Engineer: The target is an AAA+ ATPase domain-containing protein from core chlorophytes, possibly just one domain of it: MAKRHIFVTGPPGVGKTTLCTAVAADLLRKGLCVTGFHTTEQRDSSGERTGFQVVTMDGKRGELARVKEAGAGPRVGKYLVNVPSFEALALPTLRKGQGLVVIDEVGKMELFSRGFFPAVRAVLDAPGAVVLGSVPVPRSGAAPLREVAEVTSRPDVEVVVVTRENRDRLVGELSDRLSGSLQALAPAQPTEQSA

The starting nanobody, numbered sequentially along its chain, is: QVQLQESGGGLVQAGGSLRVSCAASGRTSSIYLMAWFRQAPGKEREFLAAMDRDGNTVYGDSVRGRFTISRDYAKNSVDLQLDGLRPEDTAVYYCAALALTRSSTYLILNSYWGQGTQVTVSS

This is the structural model for those sequences.
């Protein structure tokens, strides 16, 4: 099975989201279909991180999580996760199953959505889709996340380790590779018609 | 780079036990994670258990308490002890390894899979 899906991993702040969005922008410039979502930090006027947003590749934004001392719902550290907001924004972006699909990130916050991982699996299995996603870095001493182990073990997934040293050159390399994967899914153009 | 071979499958009666083993060979020092999956006819592949190189484990919900993953550190192999088997545990059991490798330009985590071993649980 060819490795047509790419997930990036690396420590927080290494630039995984920047890499995913830069590659997606390059594929959009090449006229390729891009769907999915990425995440961004939300900060107050003093620069303190107050939460996270989901940003769809067509520009819609909404809350993924925020710092909140009281409230019902799942938490990751000090962040209360807004599962309904995530589902309303992210899940529709995964249903097309064609072109480049950005999934940043298959992580702890997103996995509180019961519908999320089935949608990820469906996209990875879709014959017309190529996924560019991100997963949390594997950590020594911490149990692996089940869903991450499933994704990263797939024979059609390659996991690229992002470092501060390689992240800038990876944009071009991943763009070329993902463009090639998408072109390989398209019907062949007969060269005899051109000649 | 890494080759995986499952063994220990077979036919067993309901309520019985089996031990399946996954032997790794090749560049086994690069293995970061070993895992067990299963796939029954007509069903999606199901995660069962994984163990990292430090011995930390995680189990799938359907098998917690019945299956136990263990490692033979000298052989870089992992075993799955299957206890309290039921007919619905009938499946092909697959071993997988996630290993750190270097492509020509960057560091990657590659998955490697065995061919699977059949476990059949009769009533």
């Amino acid at each position: 099975m060819a490795k047509r899906h790419i997930f990036v991993t690396g420590p927080p702040g290494v630039g995984k989201t920047t890499l995913c969005t830069a590659v997606a922008a390059d594929l959009l410039r090449k006229g390729l279909c891009v769907t999915g979502f990425h995440t961004t930090e939300q900060r107050d006027s003093s620069g303190e991180r107050t939460g996270f947003q989901v940003v769809t590749m067509d520009g819609k934004r909404g809350e993924l999580a925020r710092v909140k001392e009281a409230g019902a719902g799942p938490r990751v550290g000090k962040y209360l996760v807004n599962v309904p907001s995530f589902e309303a924004l992210a899940l529709p972006t995964l249903r097309k199953g064609q072109g480049l699909v950005v999934i940043d990130e298959v992580g702890k916050m997103e996995l509180f959505s019961r519908g999320f991982f089935p949608a990820v699996r469906a996209v990875l299995d879709a014959p017309g889709a190529v996924v560019l996603g991100s997963v949390p870095v594997p950590r020594s001493g911490a149990a692996p996340l089940r869903e991450v182990a499933e994704v990263t073990s797939r024979p059609d997934v390659e996991v690229v380790v992002v470092t501060r040293e390689n992240r800038d050159r990876l944009v071009g390399e991943l763009s070329d590779r993902l463009s090639g994967s998408l072109q390989a899914l398209a019907p062949a153009q007969p060269t005899e018609q051109s000649a | 780079q890494v080759q995986l071979q499952e063994s220990g499958g077979g036919l067993v009666q309901a309520g019985g036990s089996l031990r399946v083993s996954c032997a790794a060979s090749g560049r086994t020092s690069s293995i970061y994670l070993m895992a067990w999956f299963r796939q029954a006819p007509g069903k999606e592949r199901e995660f069962l258990a994984a163990m990292d190189r430090d011995g930390n484990t995680v189990y799938g919900d359907s098998v917690r308490g019945r299956f136990t993953i263990s490692r033979d550190y000298a052989k870089n192999s992992v075993d799955l002890q299957l206890d309290g088997l039921r007919p619905e545990d009938t499946a092909v059991y697959y071993c997988a390894a996630l290993a750190l490798t270097r492509s020509s330009t960057y560091l990657i985590l590659n998955s490697y899979w065995g061919q699977g071993t059949q476990v059949t649980v009769s009533s």

How does it sit?

Analyst: Every structure and effect here is computed, not measured. The binder's CDR3 lies along a target strand, pairing the backbones of Leu107 and Leu109 with target Val161 and Val159. Binder Tyr106 reaches a neighbouring helix. Framework Phe37 and Phe47 cover another helix, around target Ala149 and Ser153, and binder Asp61 forms a salt bridge with target Arg146. CDR1 and CDR2 meet the target loop around Pro138 and Ala143.

Engineer: In CDR1, Tyr32 rests against target Pro138. Does Tyr32 to Phe make a worse binder?

Analyst: Yes, it is predicted to bind worse, and the model cannot place it reliably. Only the hydroxyl is removed, so that group may matter, though no hydrogen bond to the target explains why.

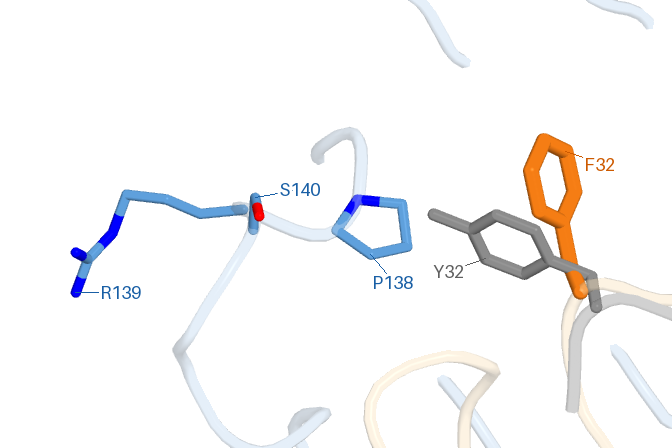
Tyr32 to Phe beside target Pro138, Arg139 and Ser140, with the old side chain gray, the new one orange and target residues blue. Dashes in these pictures mark polar contacts in a single prediction; the text goes by what most predictions agree on, which may be fewer bonds.

Engineer: Thr57 in CDR2 grazes target Ala143. Would you expect Thr57 to Ser to destabilise the complex?

Analyst: No, predicted stability stays about the same. Serine makes no lasting contact, so the missing methyl probably contributed little. We keep the starting sequence as the working design.

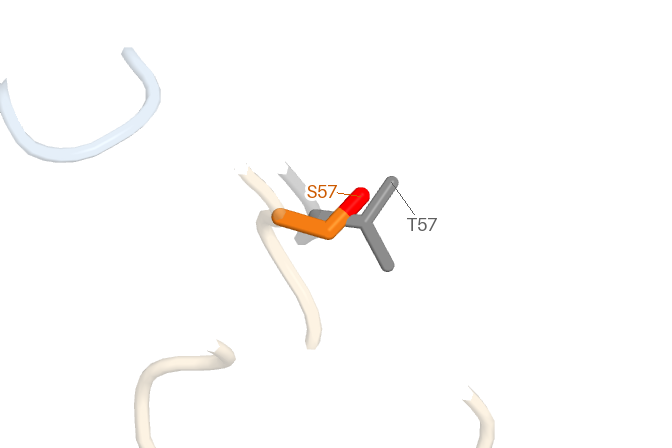
Thr57 to Ser, with no target residue near enough to draw.

Engineer: Asp52 in CDR2 brushes target Ala142, while Ile108 in CDR3 lies against target Glu158, Val159 and Val160. Does pairing Asp52 to Ser with Ile108 to Leu hurt or help?

Analyst: It helps predicted binding, and both mutations are kept. Ser52 skims target Pro144, and Leu108 covers Glu158 and Val160. Binder Tyr106 trades its hydrogen bond to target Arg177 for packing on Leu174, and binder Leu109 gains target Val161. CDR3 may sit more snugly, but neither mutation can be credited alone.

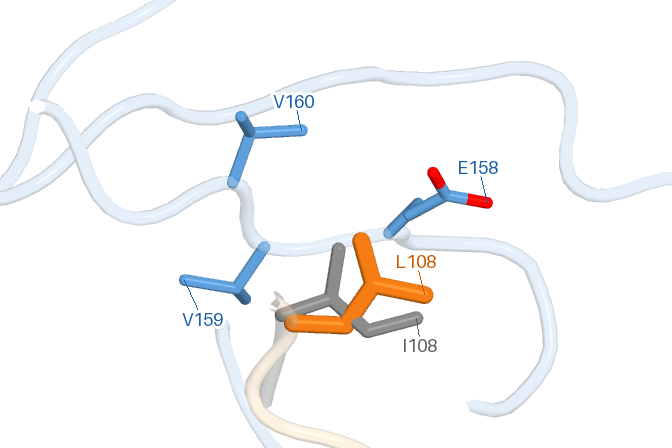
Ile108 to Leu beside target Glu158, Val159 and Val160.

Engineer: Leu100 in CDR3 only just reaches target Val161. Is binding worse after Leu100 to Trp?

Analyst: Yes, far worse in the prediction, with no dependable binding arrangement. The bulky indole may crowd the strand pairing or distort CDR3.

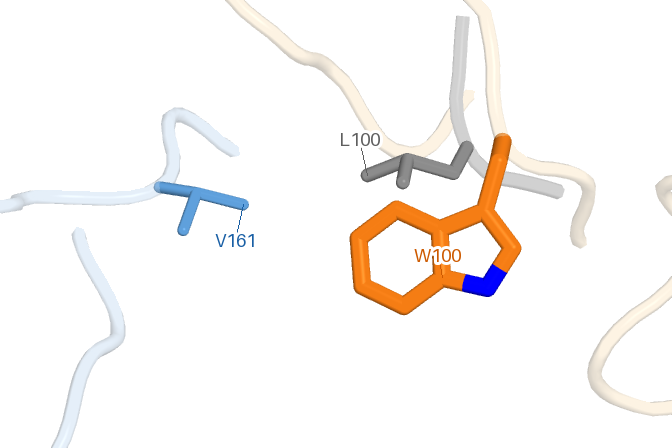
Leu100 to Trp near target Val161.

Engineer: Leu98 in CDR3 leans on target Thr152. Would Leu98 to Lys destabilise the complex?

Analyst: No, the complex is predicted to be stabilised, so lysine joins the working design. It hydrogen-bonds to target Thr152, Ser153 and the backbone of Ala149. Its amine probably suits these oxygens better than leucine's hydrocarbon tip, outweighing losses such as binder Trp113's hydrogen bond to the target Ser153 backbone.

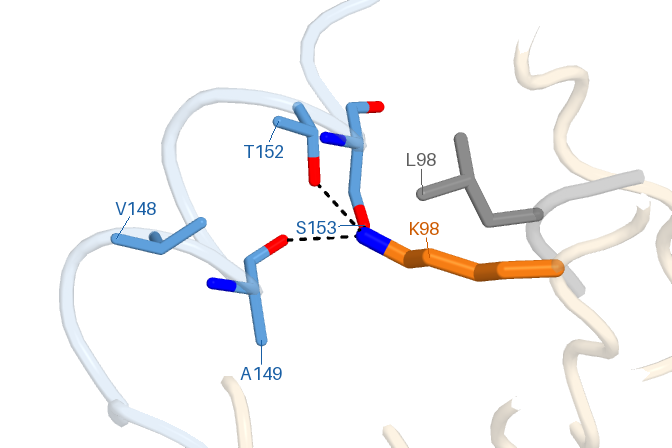
Leu98 to Lys among target Val148, Ala149, Thr152 and Ser153.

Engineer: Binder Tyr32 contacts target Pro138, and Asp54 in CDR2 hydrogen-bonds to target Ser140 and the Gly141 backbone. Do Tyr32 to Thr and Asp54 to Ser together hurt or help?

Analyst: They hurt predicted binding. Thr32 loses steady contact, and Ser54 keeps only the Gly141 bond. Both shorter side chains plausibly loosen the hold on this loop, though their shares cannot be separated.

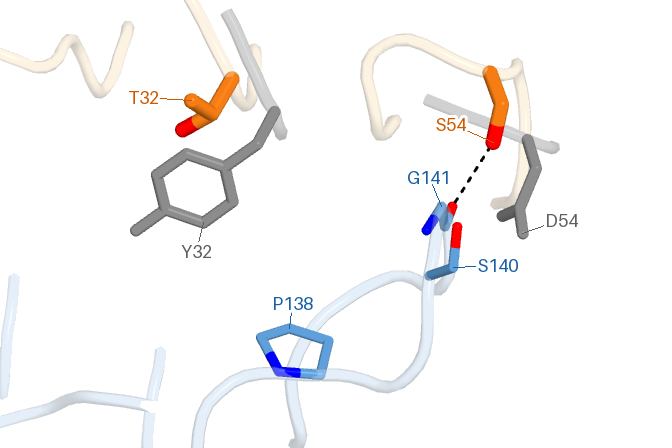
Tyr32 to Thr and Asp54 to Ser beside target Pro138, Ser140 and Gly141.

Engineer: Binder Thr57 skims target Ala143 and Pro144. Binder Leu109 touches target Thr9, Val159 and Val161, pairing backbones with Val159. Does Thr57 to Ile plus Leu109 to Thr give a worse binder?

Analyst: Yes, predicted binding is far worse, and no trustworthy placement emerges. A polar group may suit those valines poorly, or isoleucine may disturb CDR2.

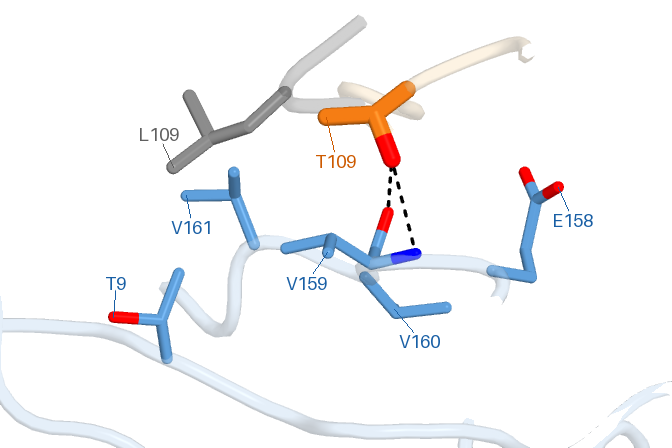
Leu109 to Thr near target Thr9, Val159 and Val161.

Engineer: Asn110 in CDR3 has no persistent target contact. Would you expect Asn110 to Arg to destabilise things?

Analyst: No, the model favors a more stable complex, and arginine is carried forward. It makes no persistent contact either. Binder Lys98 gains packing on target Ala149, while binder Asp54 loses packing on Ser140. These shifts don't clearly explain the gain.

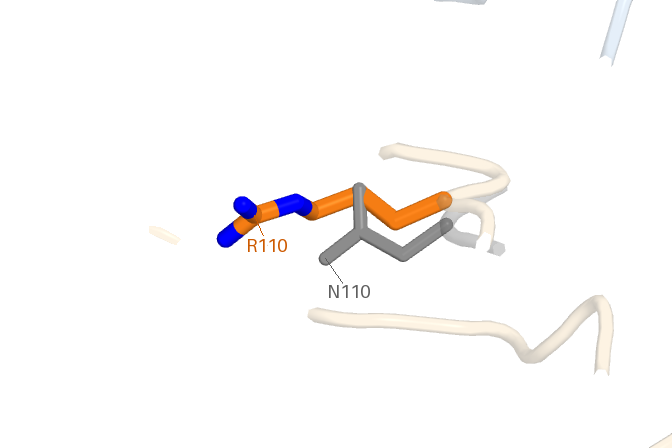
Asn110 to Arg, with no target residue within drawing distance.

Engineer: Binder Tyr106 nestles against target Val160, Leu170 and Leu174. Binder Leu109 keeps its strand contacts and also reaches target Pro138. Do Tyr106 to Trp and Leu109 to Asn hurt or help?

Analyst: They hurt predicted binding badly, leaving the complex unresolved. Tryptophan could overfill its site, and asparagine brings an amide to a greasy patch. Either might be responsible.

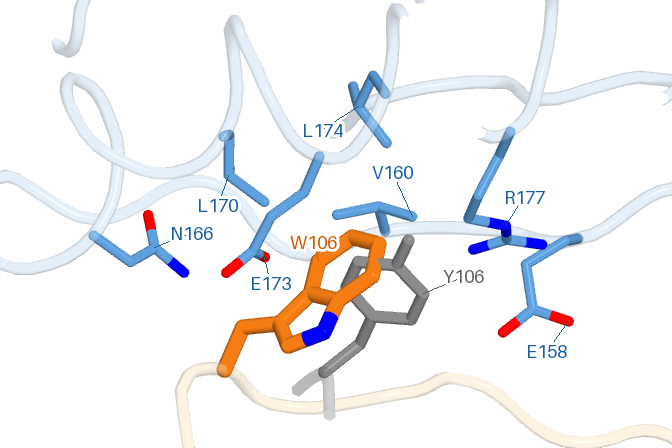
Tyr106 to Trp near target Val160, Leu170, Leu174 and Arg177.

Engineer: Thr105 in CDR3 lightly touches target Arg169 and Glu173, and binder Leu109 sits as before. Is the candidate with Thr105 to Pro and Leu109 to Ala a worse binder?

Analyst: No, it is predicted to bind about the same, so neither is adopted. Pro105 rests on target Glu173. Ala109 retains both packing and backbone pairing with target Val159. That pairing may matter more than side-chain size, although proline could be masking a loss.

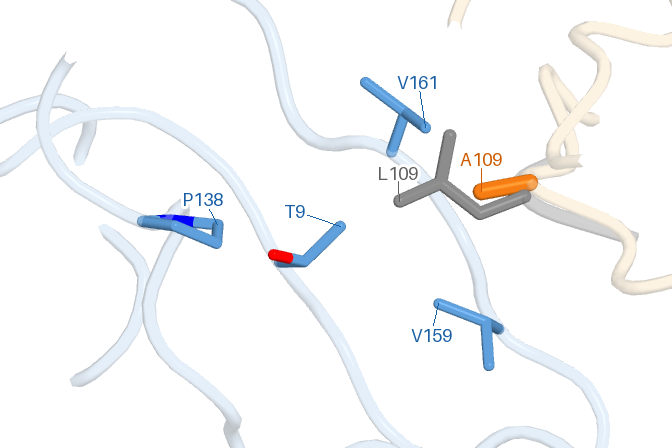
Leu109 to Ala near target Thr9, Pro138, Val159 and Val161.

Engineer: Ser111 in CDR3 hydrogen-bonds to the backbone of target Thr152. Would Ser111 to Gln destabilise the complex?

Analyst: Yes, the prediction is a less stable complex. Glutamine instead packs against and hydrogen-bonds to target Ser153. Giving up the Thr152 bond for a flexible side chain's new contacts seems a poor trade.

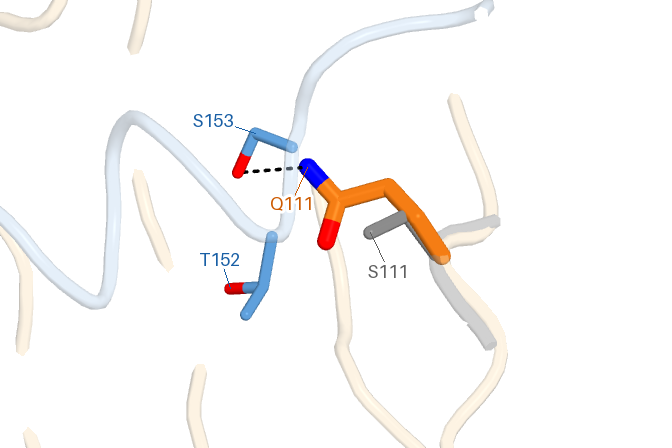
Ser111 to Gln beside target Thr152 and Ser153.

Engineer: Binder Leu108 covers target Glu158 and Val160. Does Leu108 to Thr hurt or help?

Analyst: It hurts modelled binding. Threonine keeps Glu158 but loses Val160, which both isoleucine and leucine reach. The position probably needs a larger nonpolar side chain to cover that valine.

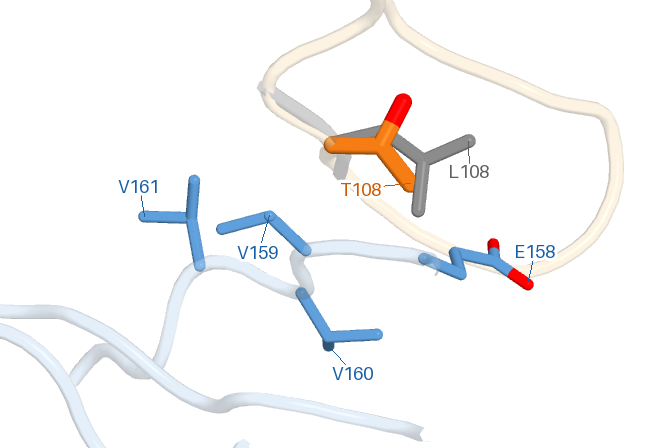
Leu108 to Thr along target Glu158 through Val161.

Engineer: Binder Ser111 still has its bond to the target Thr152 backbone. Does Ser111 to Trp make a worse binder?

Analyst: No, it is predicted to bind better, and it enters the working design. Trp111 keeps that bond, adds one to the Thr152 side chain and spreads over target Ala149, Thr152 and Ser153, while binder Lys98 lets go of Ala149. Unlike glutamine, it adds broad, rigid packing without sacrificing the backbone bond, which likely explains the difference.

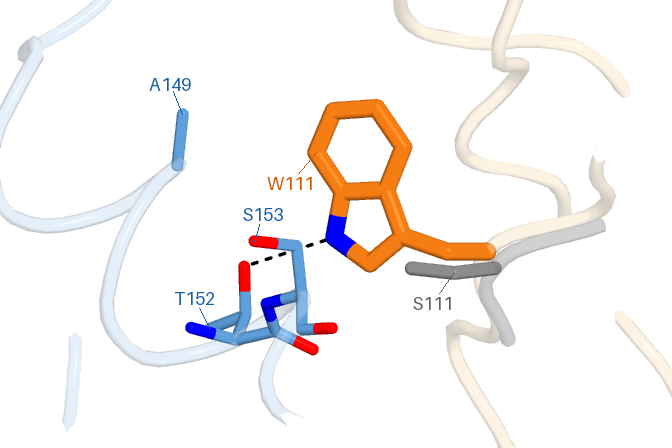
Ser111 to Trp against target Ala149, Thr152 and Ser153.

Engineer: Val58 in CDR2 sits against target Pro144. Would you expect Val58 to Met to destabilise the complex?

Analyst: Yes, severely, according to the model. Methionine extends to target Leu145 and Arg146, and binder Arg110 gains a salt bridge with target Glu158, while binder Leu109 loses Val161. The longer side chain may nudge the binder out of position, but the contacts don't explain so large a drop.

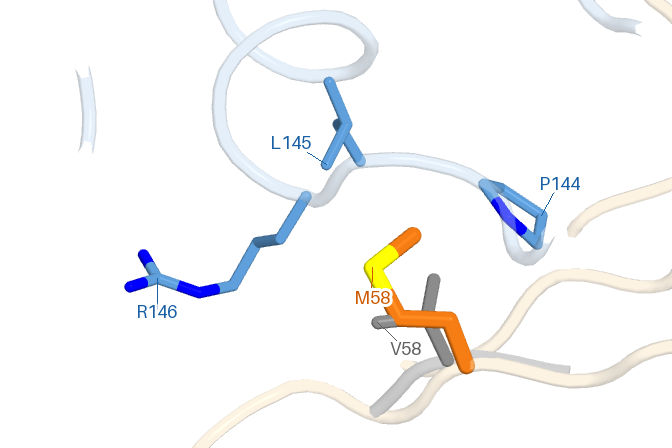
Val58 to Met beside target Pro144, Leu145 and Arg146.

Engineer: Binder Tyr106 occupies the patch formed by target Val160, Leu170 and Leu174. Does Tyr106 to Arg hurt or help?

Analyst: It greatly hurts predicted binding, and the model finds no convincing fit. A charged side chain probably cannot replace the ring on this hydrophobic surface, especially with target Arg177 nearby.

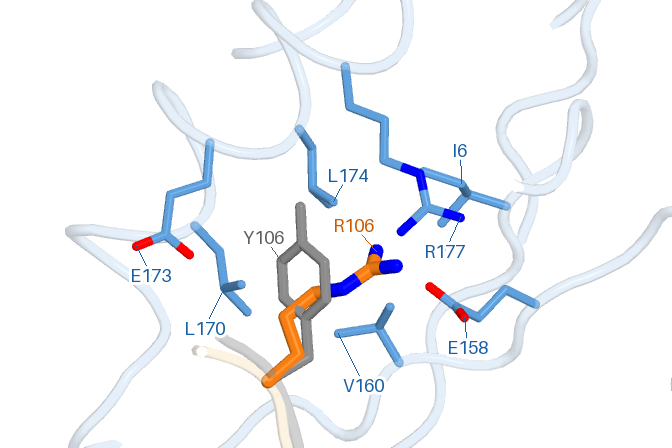
Tyr106 to Arg, overlaid on the working design's pose, near target Val160, Leu170, Leu174 and Arg177.

Engineer: Tyr59 in CDR2 brushes target Arg146, and binder Thr105 grazes target Arg169 and Glu173. Is binding worse with Tyr59 to Arg and Thr105 to Val?

Analyst: Yes, the prediction is weaker binding. Arg59 stays marginally in touch with Arg146, Val105 makes a backbone hydrogen bond to Arg169, and binder Arg110 pairs with target Glu158. Repulsion between binder Arg59 and target Arg146 is plausible, but neither mutation is isolated.

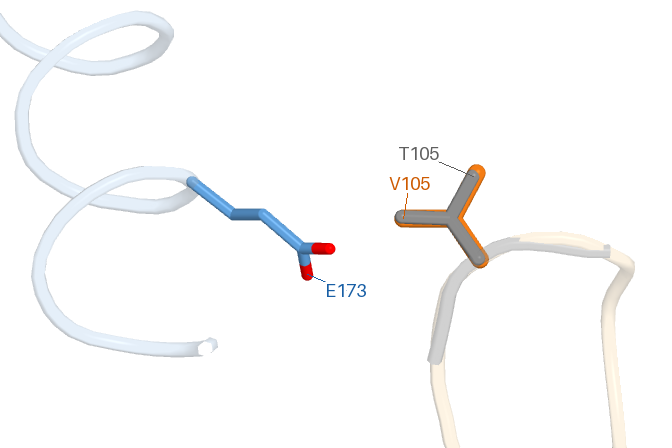
Thr105 to Val near target Glu173.

Engineer: Leu33 in CDR1 contacts target Pro144, and binder Thr57 skims that residue and Ala143. Would Leu33 to Phe with Thr57 to Val destabilise the complex?

Analyst: Yes, it is predicted to be far less stable. Phe33 adds target Pro138, Val57 just reaches Ala143, and binder Arg110 again pairs with target Glu158. However, binder Asp54 loses its bond to the target Gly141 backbone. The ring may displace that loop, though the other candidate with a nonpolar residue at 57 also fares badly.

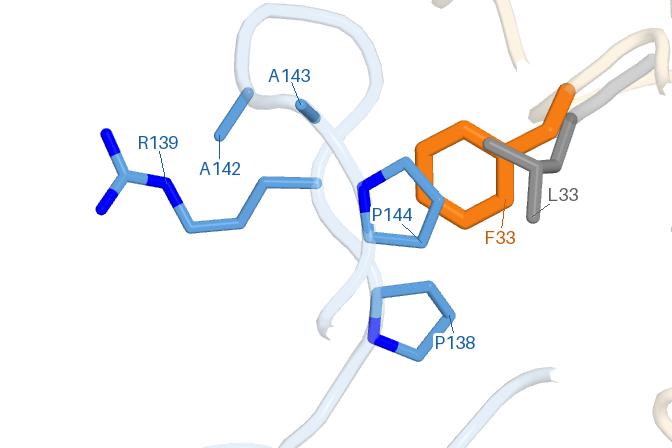
Leu33 to Phe near target Pro138, Ala143 and Pro144.

Engineer: Which design comes out best?

Analyst: The one carrying Asp52 to Ser, Leu98 to Lys, Ile108 to Leu, Asn110 to Arg and Ser111 to Trp. It is predicted to bind far better than the start, with a confidently modelled interface: QVQLQESGGGLVQAGGSLRVSCAASGRTSSIYLMAWFRQAPGKEREFLAAMSRDGNTVYGDSVRGRFTISRDYAKNSVDLQLDGLRPEDTAVYYCAAKALTRSSTYLLLRWYWGQGTQVTVSS

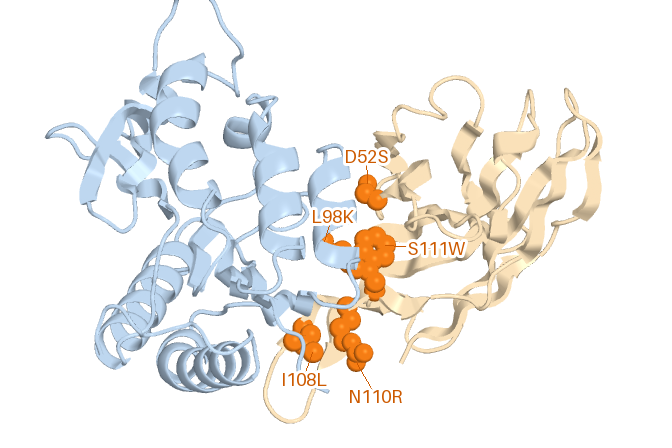
The final complex, with the target pale blue, the binder pale orange and side chains that differ from the start as orange spheres.

Engineer: What does this target want from a binder?

Analyst: The predictions favor backbone pairing from binder positions 107 and 109 to target Val161 and Val159, with Tyr106 on the hydrophobic patch and Leu108 covering target Val160. At the helix around target Thr152, they favor Trp111, which both packs and hydrogen-bonds, and lysine over leucine at 98. Arg110 is favored for unclear reasons.

Binder Tyr32, Leu33, Asp54 and a compact Val58 hold the target loop from Pro138 to Pro144. Framework Phe37, Phe47 and Trp113 add packing, while Glu44 and Asp61 form salt bridges with target Arg121 and Arg146.

The predictions disfavor extra bulk at binder positions 58 and 100, positive charge at 106, a small polar residue at 108, glutamine at 111 and losing the hydroxyl at 32. Polar residues at 109 and nonpolar ones at 57 are suspect, though seen only in combinations. Added contacts alone do not assure better predicted binding.